A binder for this site on the DUF1883 domain-containing protein from Citrobacter faces mixed chemistry: polar backbone groups, which need hydrogen-bond partners once water is displaced, lie among aromatic side chains and glycine-containing loops. The binder here is an antibody Fv, with its heavy chain (HC) and light chain (LC) each numbered sequentially. All structures and effects on binding come from a prediction model, so they are plausible guesses rather than measurements.

Target: MSHIHSREHMDDGNVVTVQCSHQINVLLMDDSNYSSYKRGGRCTYYGGFYERFPANIAVPHSGFWNVVLALPAGHRANIRYSINVI

Starting design: VH: QVQLQESGPGLVKPSETLSVTCTVSGGFVILRISLFGWIRQPPGKGLEWIGSIDNFGRAYYNPSLKSRVTISVDTSKNQFSLKLSSVTAADTAVYYCARREAGSPGIVEFGGGEYFDHWGQGTLVTVSS VL: DIQMTQSPSTLSASVGDSVTITCRASQSISNYLAWYQQKPGKAPKLLIYKASSLESGVPSRFSGSGSGTEFTLTISSLQPDDFATYYCQQYYSKTSTFGQGTKLEIK

Folding the sequences together gives this model.
């Protein structure tokens, strides 16, 4: 249900870099796909489940992008994380 | 390799709750699964999808069963479970658990049904007085 | 809710034949269709996903085609091991459905 969310403008050629204390889903979505994600609908995202960090996701094209960090189902934890765009 | 093993009661009385558990073993168990599903098959009949639960904890149920079915995950035991309430003889079936393996990070379509690339062997549950 | 109708219900054929099994959806499901093989007393086995993609380890004599509402599974040059029941599954919707099955019997 709950997830960490950050939205910001990114340029083609940028890379989203995530550090996290726990294995976690790291997802990058445009606005329309993020809306679908929140509704539980079909969406396309870049990324997936990361077991090792940093997690690096190339920005597909310029625009506003949503970064989501979500623990797998049934997991709860206080996580430490950072999200950077370089 | 990931293995799926169903465990069920064998026999359940009418009006009671049917409970089946699927234990996941082998390697990176529940973390490497994008979708768990429950499918049943009455003896001599076809497959019926009961419901699924995704890696984000969202559950989806067959509308004909939705009022009676619950699917859950217990990550501490590497298990996902099916409960079906108020059973009748029509609920006699082999109950299968199945999964769709999560791929490596990349471009992913998500948020709906999935196909099932791995199935348990099934467990027969009979509803009888 | 999306209904899946398979035809035929039963199909008789000989080793070496080529057969086609059809699955129709009550509404468009794009290419979100899978095919499974099931032998008596065994769990279903995935053959095809995304209508036409062959699962790893499945012989190339199995092929799938179609999109939208009509899909086919073709088995060329039937082998003894291919005599089984086949199911299609739509996974376009959150609420998935299977076809009723097609039993492929030895003639």
């Amino acid at each position: 249900m709950s997830h960490i969310h950050s939205r910001e403008h990114m340029d083609d050629g940028n890379v989203v870099t995530v550090q996290c204390s726990h294995q976690i889903n790291v997802l990058l979505m445009d606005d329309s796909n993020y809306s679908s994600y929140k509704r539980g609908g079909r969406c396309t995202y870049y990324g997936g489940f990361y077991e090792r960090f940093p997690a690096n996701i190339a920005v597909p094209h310029s625009g506003f992008w949503n970064v989501v960090l979500a623990l797998p189902a049934g997991h709860r934890a206080n996580i430490r994380y950072s999200i950077n765009v370089i | 390799q990931v293995q799926l093993q169903e465990s069920g009661p064998g026999l359940v009385k009418p009006s009671e709750t049917l409970s089946v558990t699927c234990t996941v073993s082998g390697g990176f168990v529940i973390l490497r699964i994008s979708l768990f599903g429950w499918i049943r098959q009455p003896p001599g009949k076809g497959l019926e999808w009961i419901g699924s639960i995704d890696n984000f904890g969202r559950a989806y149920y067959n509308p004909s069963l939705k009022s009676r079915v619950t699917i859950s995950v217990d990550t501490s035991k590497n298990q996902f479970s099916l409960k079906l309430s108020s059973v009748t003889a029509a609920d006699t079936a082999v109950y299968y658990c199945a999964r769709r393996e999560a791929g490596s990070p990349g471009i992913v379509e998500f948020g709906g049904g999935e196909y099932f690339d791995h199935w348990g062997q099934g467990t027969l549950v009979t509803v009888s007085s | 809710d999306i209904q899946m109708t398979q035809s035929p219900s039963t199909l008789s054929a000989s080793v070496g034949d080529s057969v086609t099994i059809t699955c129709r959806a009550s509404q468009s499901i794009s290419n979100y269709l899978a095919w499974y093989q099931q032998k008596p007393g065994k769990a279903p086995k995935l053959l095809i996903y995304k209508a036409s993609s062959l699962e790893s380890g499945v012989p190339s004599r199995f092929s799938g085609s179609g999109s939208g509402t009509e899909f086919t599974l073709t088995i060329s040059s039937l082998q003894p091991d291919d005599f089984a029941t086949y199911y299609c599954q739509q996974y376009y919707s959150k609420t998935s459905t299977f076809g009723q099955g097609t039993k492929l019997e030895i003639k």

Each trial modifies the reference, the best design so far, which is initially the starting design.

## Trial 1: HC 106, LC 91

HC p.Gly106Arg replaces a CDR-H3 glycine that pairs backbone to backbone with target Gly47, and LC p.Tyr91Ile replaces a CDR-L3 residue whose backbone bonds to target Arg42. If both are applied, binding is predicted to go down. The model cannot place this variant reliably, so the cause stays open.

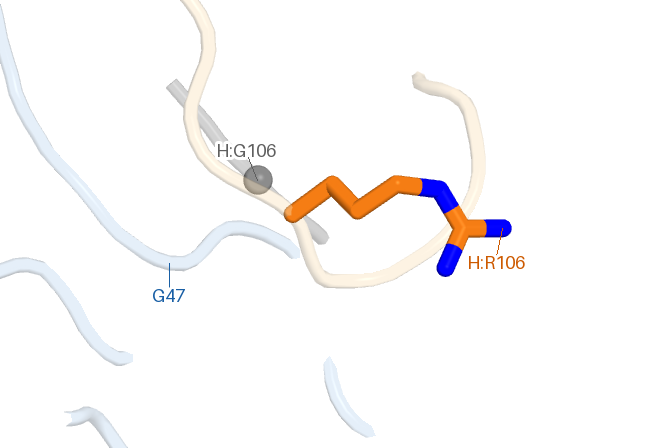
HC p.Gly106Arg beside target Gly47, with the old side chain gray, the new one orange and the target blue. Throughout, dashed lines are the polar contacts of just the one model drawn; the discussion ignores those that don't recur across predictions.

## Trial 2: HC 58, 108

HC p.Arg58Asn removes a CDR-H2 arginine that bonds to the backbone of target Tyr37 and touches Gly40. HC p.Val108Phe enlarges a CDR-H3 residue that pairs with and rests against target Tyr45. The predicted consequence is weakened binding. No dependable complex emerges; asparagine may be too short, or phenylalanine too bulky.

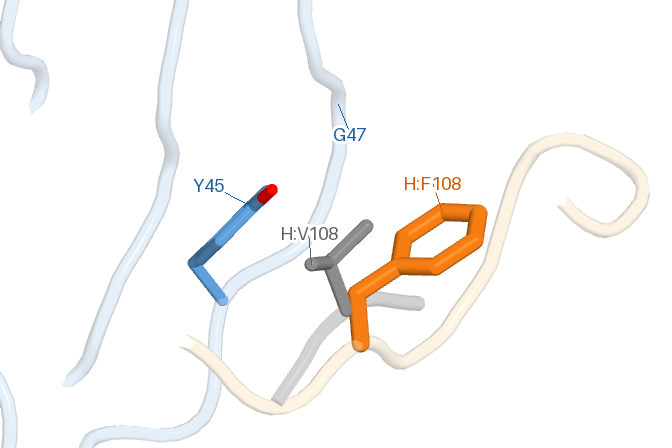
HC p.Val108Phe with target Tyr45 and Gly47.

## Trial 3: HC 103, 105, LC 55, 94

HC p.Pro105Ile changes a CDR-H3 proline lying against target Gly47 and Tyr50, and LC p.Lys94Asn changes a lysine grazing target Arg39 and Gly40. HC p.Gly103Pro and LC p.Glu55Gln affect residues without stable contacts. The bottom line is greatly improved predicted binding, and this variant becomes the reference.

HC Ile105 covers target Gly47 through Tyr50, while LC Asn94 bonds to the backbone of target Gly40. HC Arg32 gives up its salt bridge to target Glu51 and replaces HC Leu31 against target Phe49 and Pro72. Fuller nonpolar coverage plausibly helps, though no substitution is tested alone.

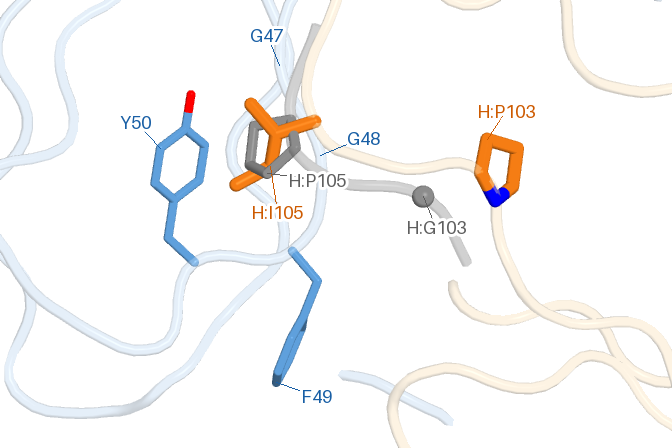
HC p.Pro105Ile and p.Gly103Pro with target Gly47, Gly48, Phe49 and Tyr50.

## Trial 4: HC 30, 107

HC p.Ile30Tyr alters a CDR-H1 residue with no lasting contact, and HC p.Ile107Leu reshapes a CDR-H3 side chain touching target Tyr46. Under these substitutions, modelled binding is better, and both enter the reference.

HC Leu107 reaches target Thr44 as well as Tyr46, and HC Tyr30 brushes target Pro72 and His75. HC Leu31 gains contacts with target Asn25, Phe49 and His75. Either leucine's different branching or a resettled CDR-H1 could explain the gain.

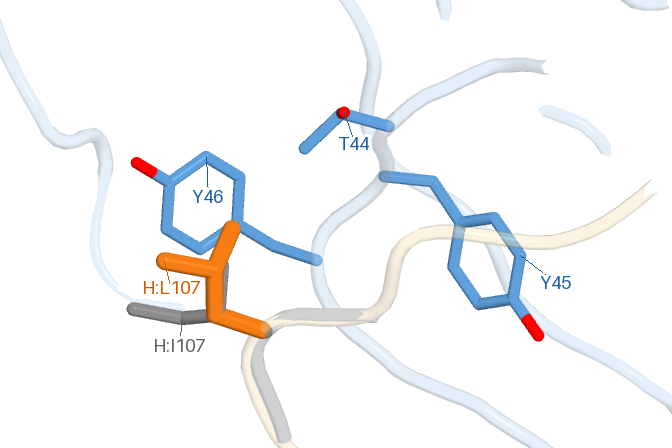
HC p.Ile107Leu with target Thr44, Tyr45 and Tyr46.

## Trial 5: HC 113, LC 32

HC p.Gly113Phe and LC p.Tyr32Glu change two partners of target Arg42: the glycine bonds to it through its backbone, and the tyrosine leans on it. What happens to predicted binding is that it goes down.

LC Glu32 forms a salt bridge with target Arg42, while HC Phe113 touches target Gly41 and Arg42 but loses the backbone bond. The charge pair apparently cannot make up for what is lost.

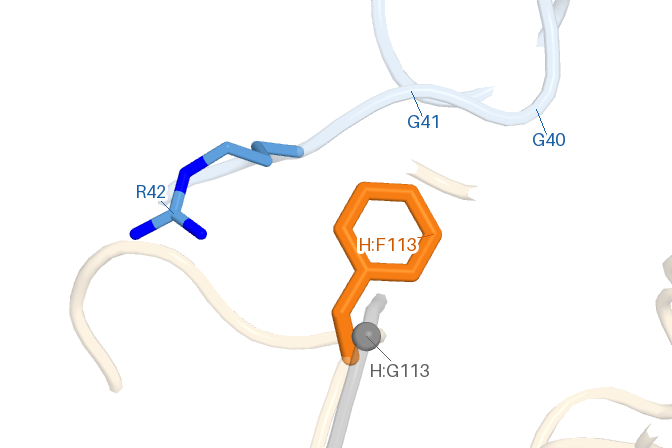
HC p.Gly113Phe with target Gly40, Gly41 and Arg42, the old binder laid onto the new pose.

## Trial 6: HC 28, 29, 105, 108

HC p.Phe28Ser removes a ring touching target Gln23, Phe49 and Glu51, and HC p.Val29Ser changes its noncontacting neighbour. HC p.Ile105Pro restores proline over target Gly47 through Tyr50, and HC p.Val108Ile enlarges a partner of target Tyr45. If these are applied, binding is expected to fall sharply.

HC Ile108 keeps valine's contacts, but HC Ser28 disengages and HC Pro105 loses target Gly48 and Phe49. Reduced cover of this aromatic patch is a likely contributor.

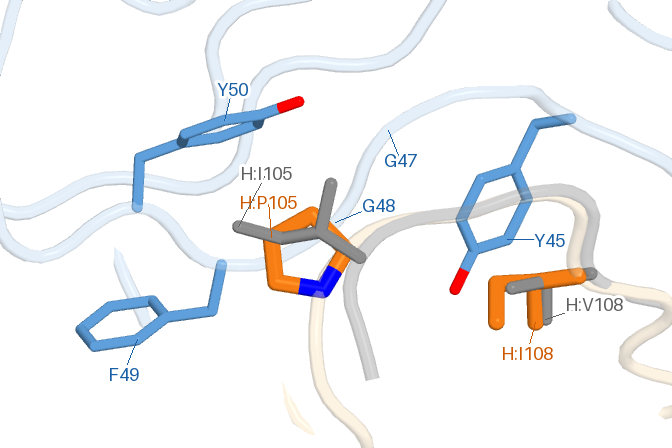
HC p.Ile105Pro and p.Val108Ile with target Tyr45 and Gly47 through Tyr50.

## Trial 7: HC 31, 33, 56, 108

HC p.Leu31Val and p.Ile33Tyr alter residues whose backbones bond to target Asn25; the leucine also touches target Phe49 and His75, the isoleucine target Leu27. HC p.Phe56Tyr changes a ring against target Leu71 and Pro72, and HC p.Val108Lys changes a partner of target Tyr45. The computed consequence is greatly weakened binding.

The resulting placement is too uncertain to read. Crowding by the tyrosines or a charge at a nonpolar contact could be responsible.

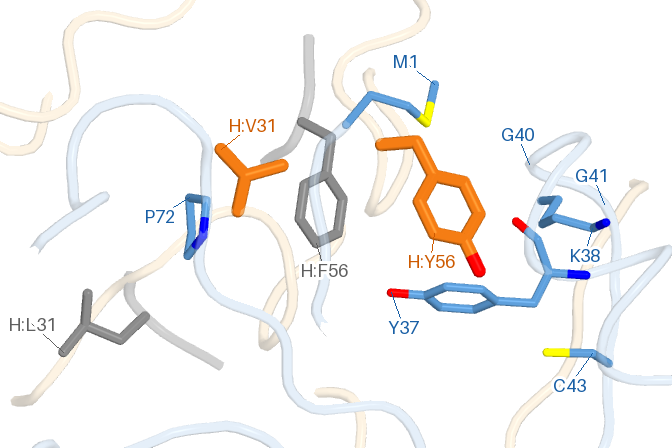
HC p.Phe56Tyr and p.Leu31Val, laid onto the earlier pose, with target residues including Tyr37, Cys43 and Pro72.

## Trial 8: HC 32, 105

HC p.Arg32Phe replaces a CDR-H1 residue touching target Phe49, and HC p.Ile105Val shortens the side chain spanning target Gly47 through Tyr50. The bottom line is poorer predicted binding.

HC Phe32 finds no stable partner, and both HC Val105 and HC Leu31 lose target Phe49. Uncovering that ring may account for the decline.

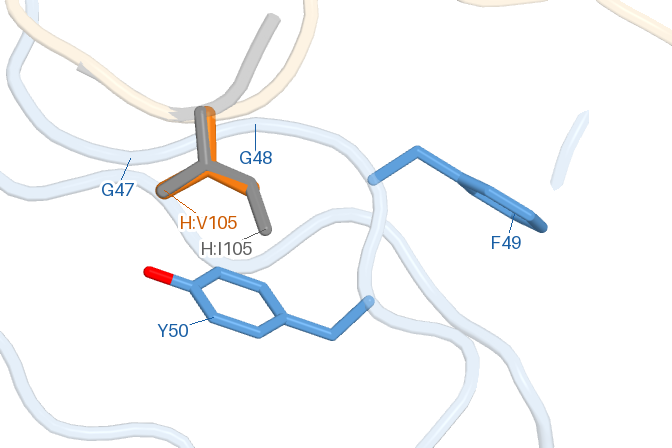
HC p.Ile105Val with target Gly47 through Tyr50.

## Trial 9: HC 110, 111

In CDR-H3, HC p.Phe110Tyr changes the backbone partner of target Cys43, and HC p.Gly111Arg replaces a glycine skimming target Gly41 and Arg42. Under this pair, modelled binding is far worse.

HC Tyr110 keeps the pairing and adds packing against target Cys43 and Tyr45, but the binder shifts and HC Leu31 loses its contacts. A large cation may fit poorly beside target Arg42, although the new hydroxyl could also matter.

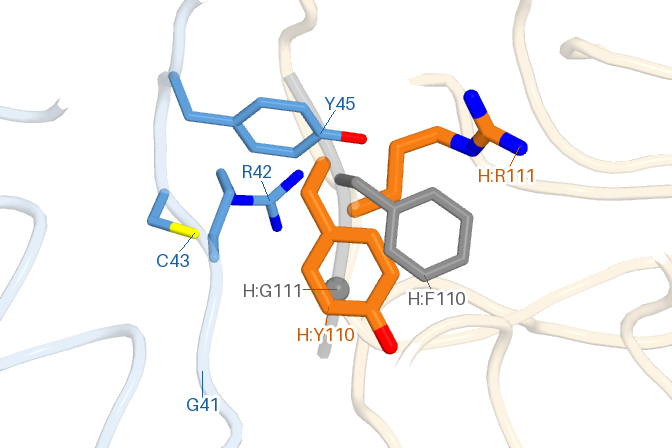
HC p.Phe110Tyr and p.Gly111Arg with target Gly41, Arg42, Cys43 and Tyr45.

## Trial 10: HC 60, 105

HC p.Tyr60Ala removes a CDR-H2 side chain bonded to the backbone of target Gly40, and HC p.Ile105Leu reshapes the cover over target Gly47 through Tyr50. Predicted binding stays about where it is, and the reference stands.

HC Ala60 loses the bond, while HC Leu105 retains target Gly48, Phe49 and Tyr50. Unless opposing effects cancel, leucine is an adequate replacement and that bond is dispensable.

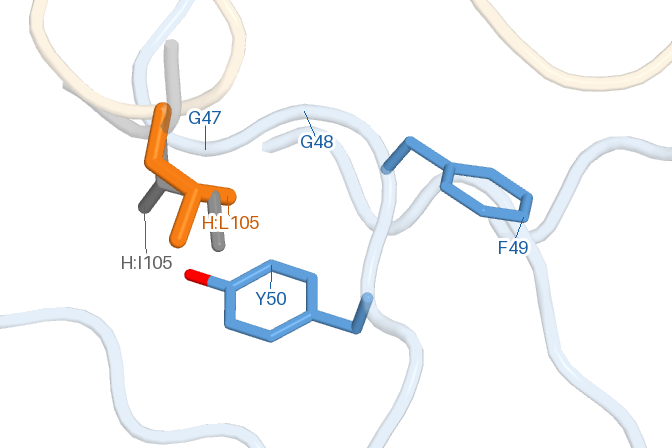
HC p.Ile105Leu with target Gly47 through Tyr50.

## Trial 11: HC 30, 55

HC p.Tyr30Ala removes a ring grazing target Pro72 and His75, and HC p.Asn55Asp puts a charge on a CDR-H2 residue against target Pro72. If both are applied, binding is predicted to drop.

HC Asp55 bonds to target Asn25 and the Ala73 backbone, but HC Ala30 is out of contact and HC Leu31 loses its own bond to target Asn25. Aspartate may compete with CDR-H1, or the missing ring may change that loop's shape.

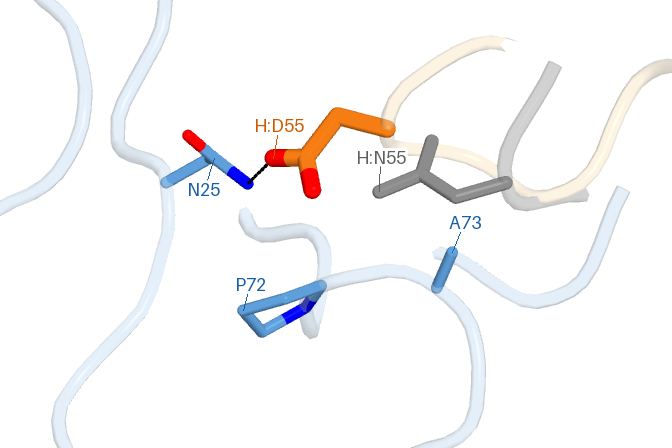
HC p.Asn55Asp with target Asn25, Pro72 and Ala73.

## Trial 12: HC 28, 31

HC p.Phe28Ser again removes the ring against target Gln23, Phe49 and Glu51, now with HC p.Leu31Arg at a residue contacting target Asn25, Phe49 and His75. The expected consequence is roughly preserved binding, and neither is carried forward.

HC Ser28 disengages, but HC Arg31 keeps target Phe49 covered and forms a salt bridge with Glu51. This may compensate, or the lost ring may matter little.

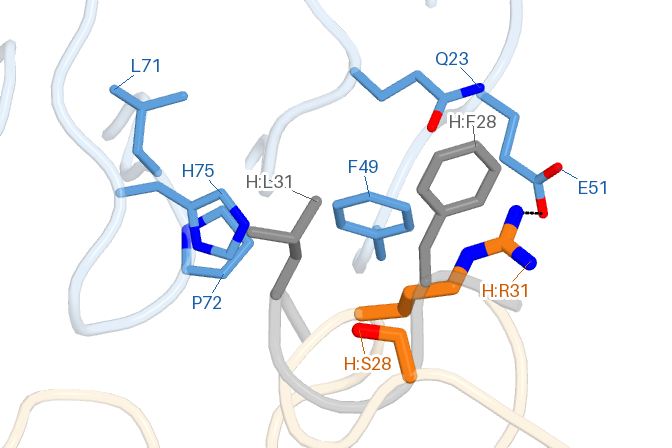
HC p.Leu31Arg and p.Phe28Ser with target residues including Gln23, Phe49 and Glu51.

## Trial 13: HC 60, 117

HC p.Tyr60His exchanges the ring bonded to the backbone of target Gly40, and HC p.Asp117Glu lengthens a noncontacting CDR-H3 residue. The bottom line is improved predicted binding, and both join the reference.

HC His60 keeps the bond and HC Glu117 still lacks a partner, so their own contacts do not explain the gain. Adjustments elsewhere may: HC Ile33 reaches target Tyr45, HC Asn55 pairs with target Ala73, and HC Arg58 settles against target Tyr37.

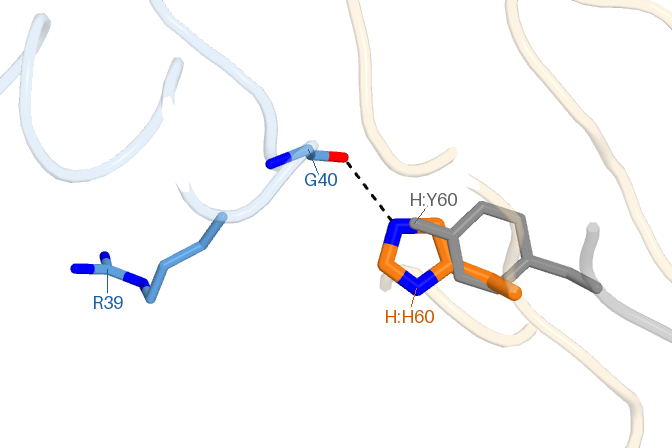
HC p.Tyr60His with target Arg39 and Gly40.

## Trial 14: HC 31, 110, LC 32, 91

HC p.Leu31Val shortens a residue contacting target Asn25, Phe49 and Pro72, and HC p.Phe110Leu changes the backbone partner of target Cys43. LC p.Tyr32Phe and p.Tyr91Asn alter two partners of target Arg42. Under these four, computed binding is far worse.

The contacts with target Cys43 and Arg42 survive, but HC Val31 only grazes the target and HC Ile33 loses its packing. A loosened CDR-H1 is a plausible cause, though its trigger is not isolated.

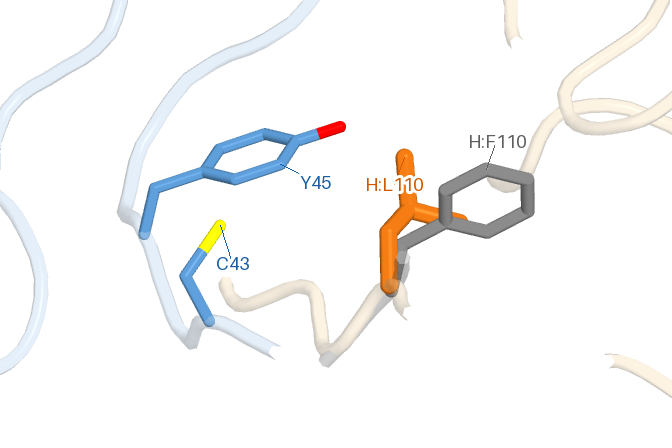
HC p.Phe110Leu with target Cys43 and Tyr45.

## Trial 15: HC 58, LC 32

HC p.Arg58Trp replaces a residue that touches target Met1, Tyr37 and Gly40 and bonds to the Tyr37 backbone. LC p.Tyr32Trp enlarges the ring against target Arg42. What happens to modelled binding is that it declines.

Both tryptophans make contact, but HC Trp58 lacks arginine's bond, and HC Gly112 no longer pairs with target Gly40. Bulk seems a poor exchange for these hydrogen bonds.

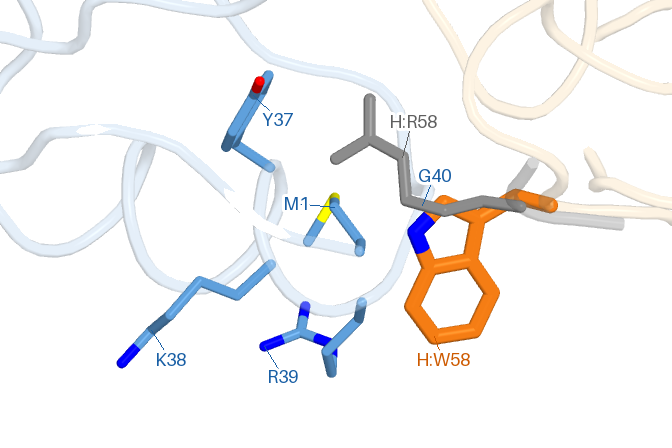
HC p.Arg58Trp with target Met1 and Tyr37 through Gly40.

## Trial 16: HC 33, 56

HC p.Ile33Val trims a side chain against target Asn25, Leu27 and Tyr45, and HC p.Phe56Arg replaces the ring on target Ala70, Leu71 and Pro72. If both are applied, binding is predicted to fall steeply.

The model settles on no trustworthy arrangement. Less packing and an added charge would both presumably suit these largely nonpolar surfaces badly.

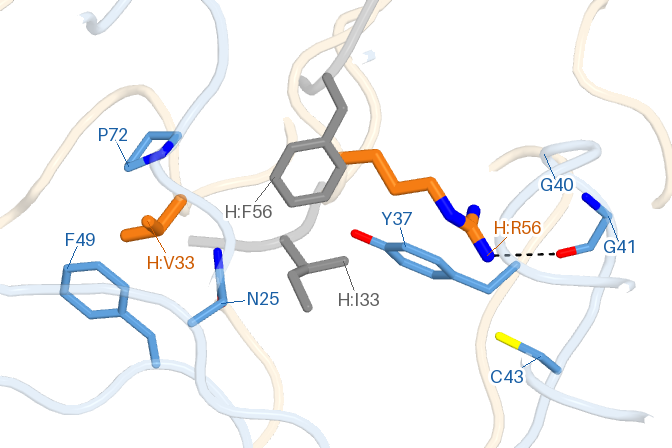
HC p.Phe56Arg and p.Ile33Val with target residues including Asn25, Tyr37, Phe49 and Pro72.

## Trial 17: HC 32, 58

HC p.Arg32His changes a contact with target Phe49, and HC p.Arg58Lys changes the side chain bonded to the backbone of target Tyr37. The predicted consequence is much weaker binding.

HC His32 touches target Phe49 and Pro72, but HC Lys58 loses the bond and merely brushes target Met1 and Gly40. CDR-H1 packing also rearranges. Lysine's charge may be no substitute for arginine's flat, hydrogen-bonding guanidinium group.

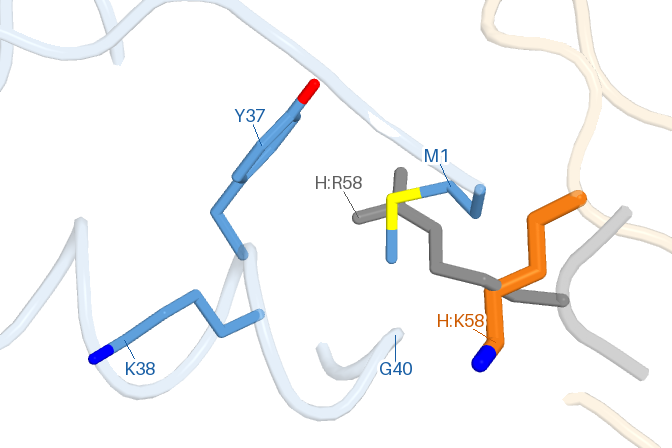
HC p.Arg58Lys with target Met1, Tyr37, Lys38 and Gly40.

## Trial 18: HC 56, 102, 110, 111

HC p.Phe56Pro removes the ring on target Ala70 through Pro72, and HC p.Ala102Ser alters a faint contact with target Tyr45. HC p.Phe110Tyr and p.Gly111Ala change residues running along target Gly41 through Cys43. The bottom line is far poorer predicted binding.

HC Pro56 touches target Tyr37 instead, HC Ser102 disengages, and HC Ile33 loses its packing, while HC Tyr110 stays paired. Lost nonpolar contact may be responsible, as may a side chain at HC 111 restricting the loop.

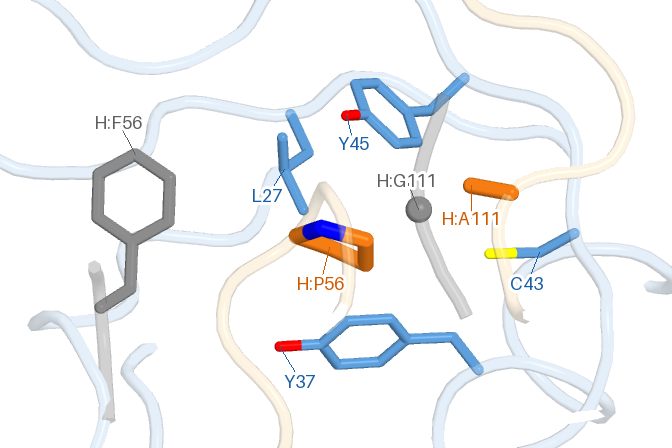
HC p.Phe56Pro and p.Gly111Ala with target Leu27, Tyr37, Cys43 and Tyr45, the old binder laid onto the new pose.

## What the predictions favor

The best design is the reference from trial 13, predicted to bind far better than the start. It carries HC p.Ile30Tyr, p.Tyr60His, p.Gly103Pro, p.Pro105Ile, p.Ile107Leu and p.Asp117Glu, plus LC p.Glu55Gln and p.Lys94Asn.

Final design: VH: QVQLQESGPGLVKPSETLSVTCTVSGGFVYLRISLFGWIRQPPGKGLEWIGSIDNFGRAHYNPSLKSRVTISVDTSKNQFSLKLSSVTAADTAVYYCARREAPSIGLVEFGGGEYFEHWGQGTLVTVSS VL: DIQMTQSPSTLSASVGDSVTITCRASQSISNYLAWYQQKPGKAPKLLIYKASSLQSGVPSRFSGSGSGTEFTLTISSLQPDDFATYYCQQYYSNTSTFGQGTKLEIK

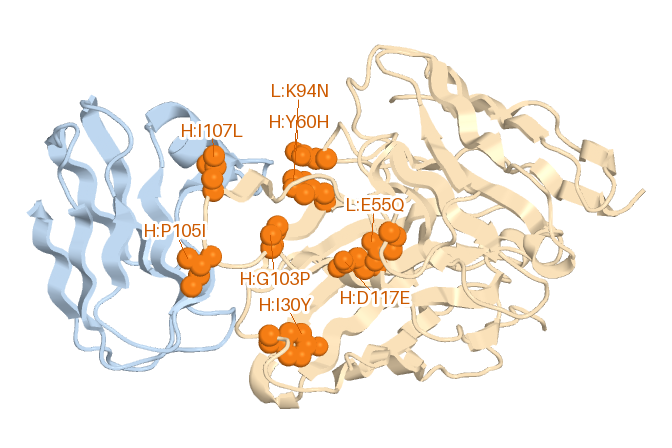
The final complex, with the target pale blue, the binder pale orange and side chains that differ from the start as orange spheres.

The predictions favor a CDR-H3 that runs along the target's backbone, with HC Gly106, Val108, Phe110 and Gly112 pairing with target Gly47, Tyr45, Cys43 and Gly40. Around it they favor nonpolar cover: isoleucine or leucine at HC 105 and a long side chain at HC 31 reaching target Phe49, HC Leu107 on target Tyr46, HC Ile33 on target Leu27 and Tyr45, and HC Phe56 on target Ala70 through Pro72. Polar contacts come from HC Arg58 and His60 at the backbone of target Tyr37 and Gly40. Target Arg42 is held by the LC Tyr32 ring and the backbones of HC Gly113, LC Tyr91 and LC Tyr92.

Because substitutions always come in groups, the cautions are tentative. The predictions disfavor adding side chains at HC Gly106, Gly111 or Gly113, replacing HC Arg32, Ile33, Phe56, Arg58, Val108 or Phe110, and shortening HC 31 or 105 so that target Phe49 loses its cover.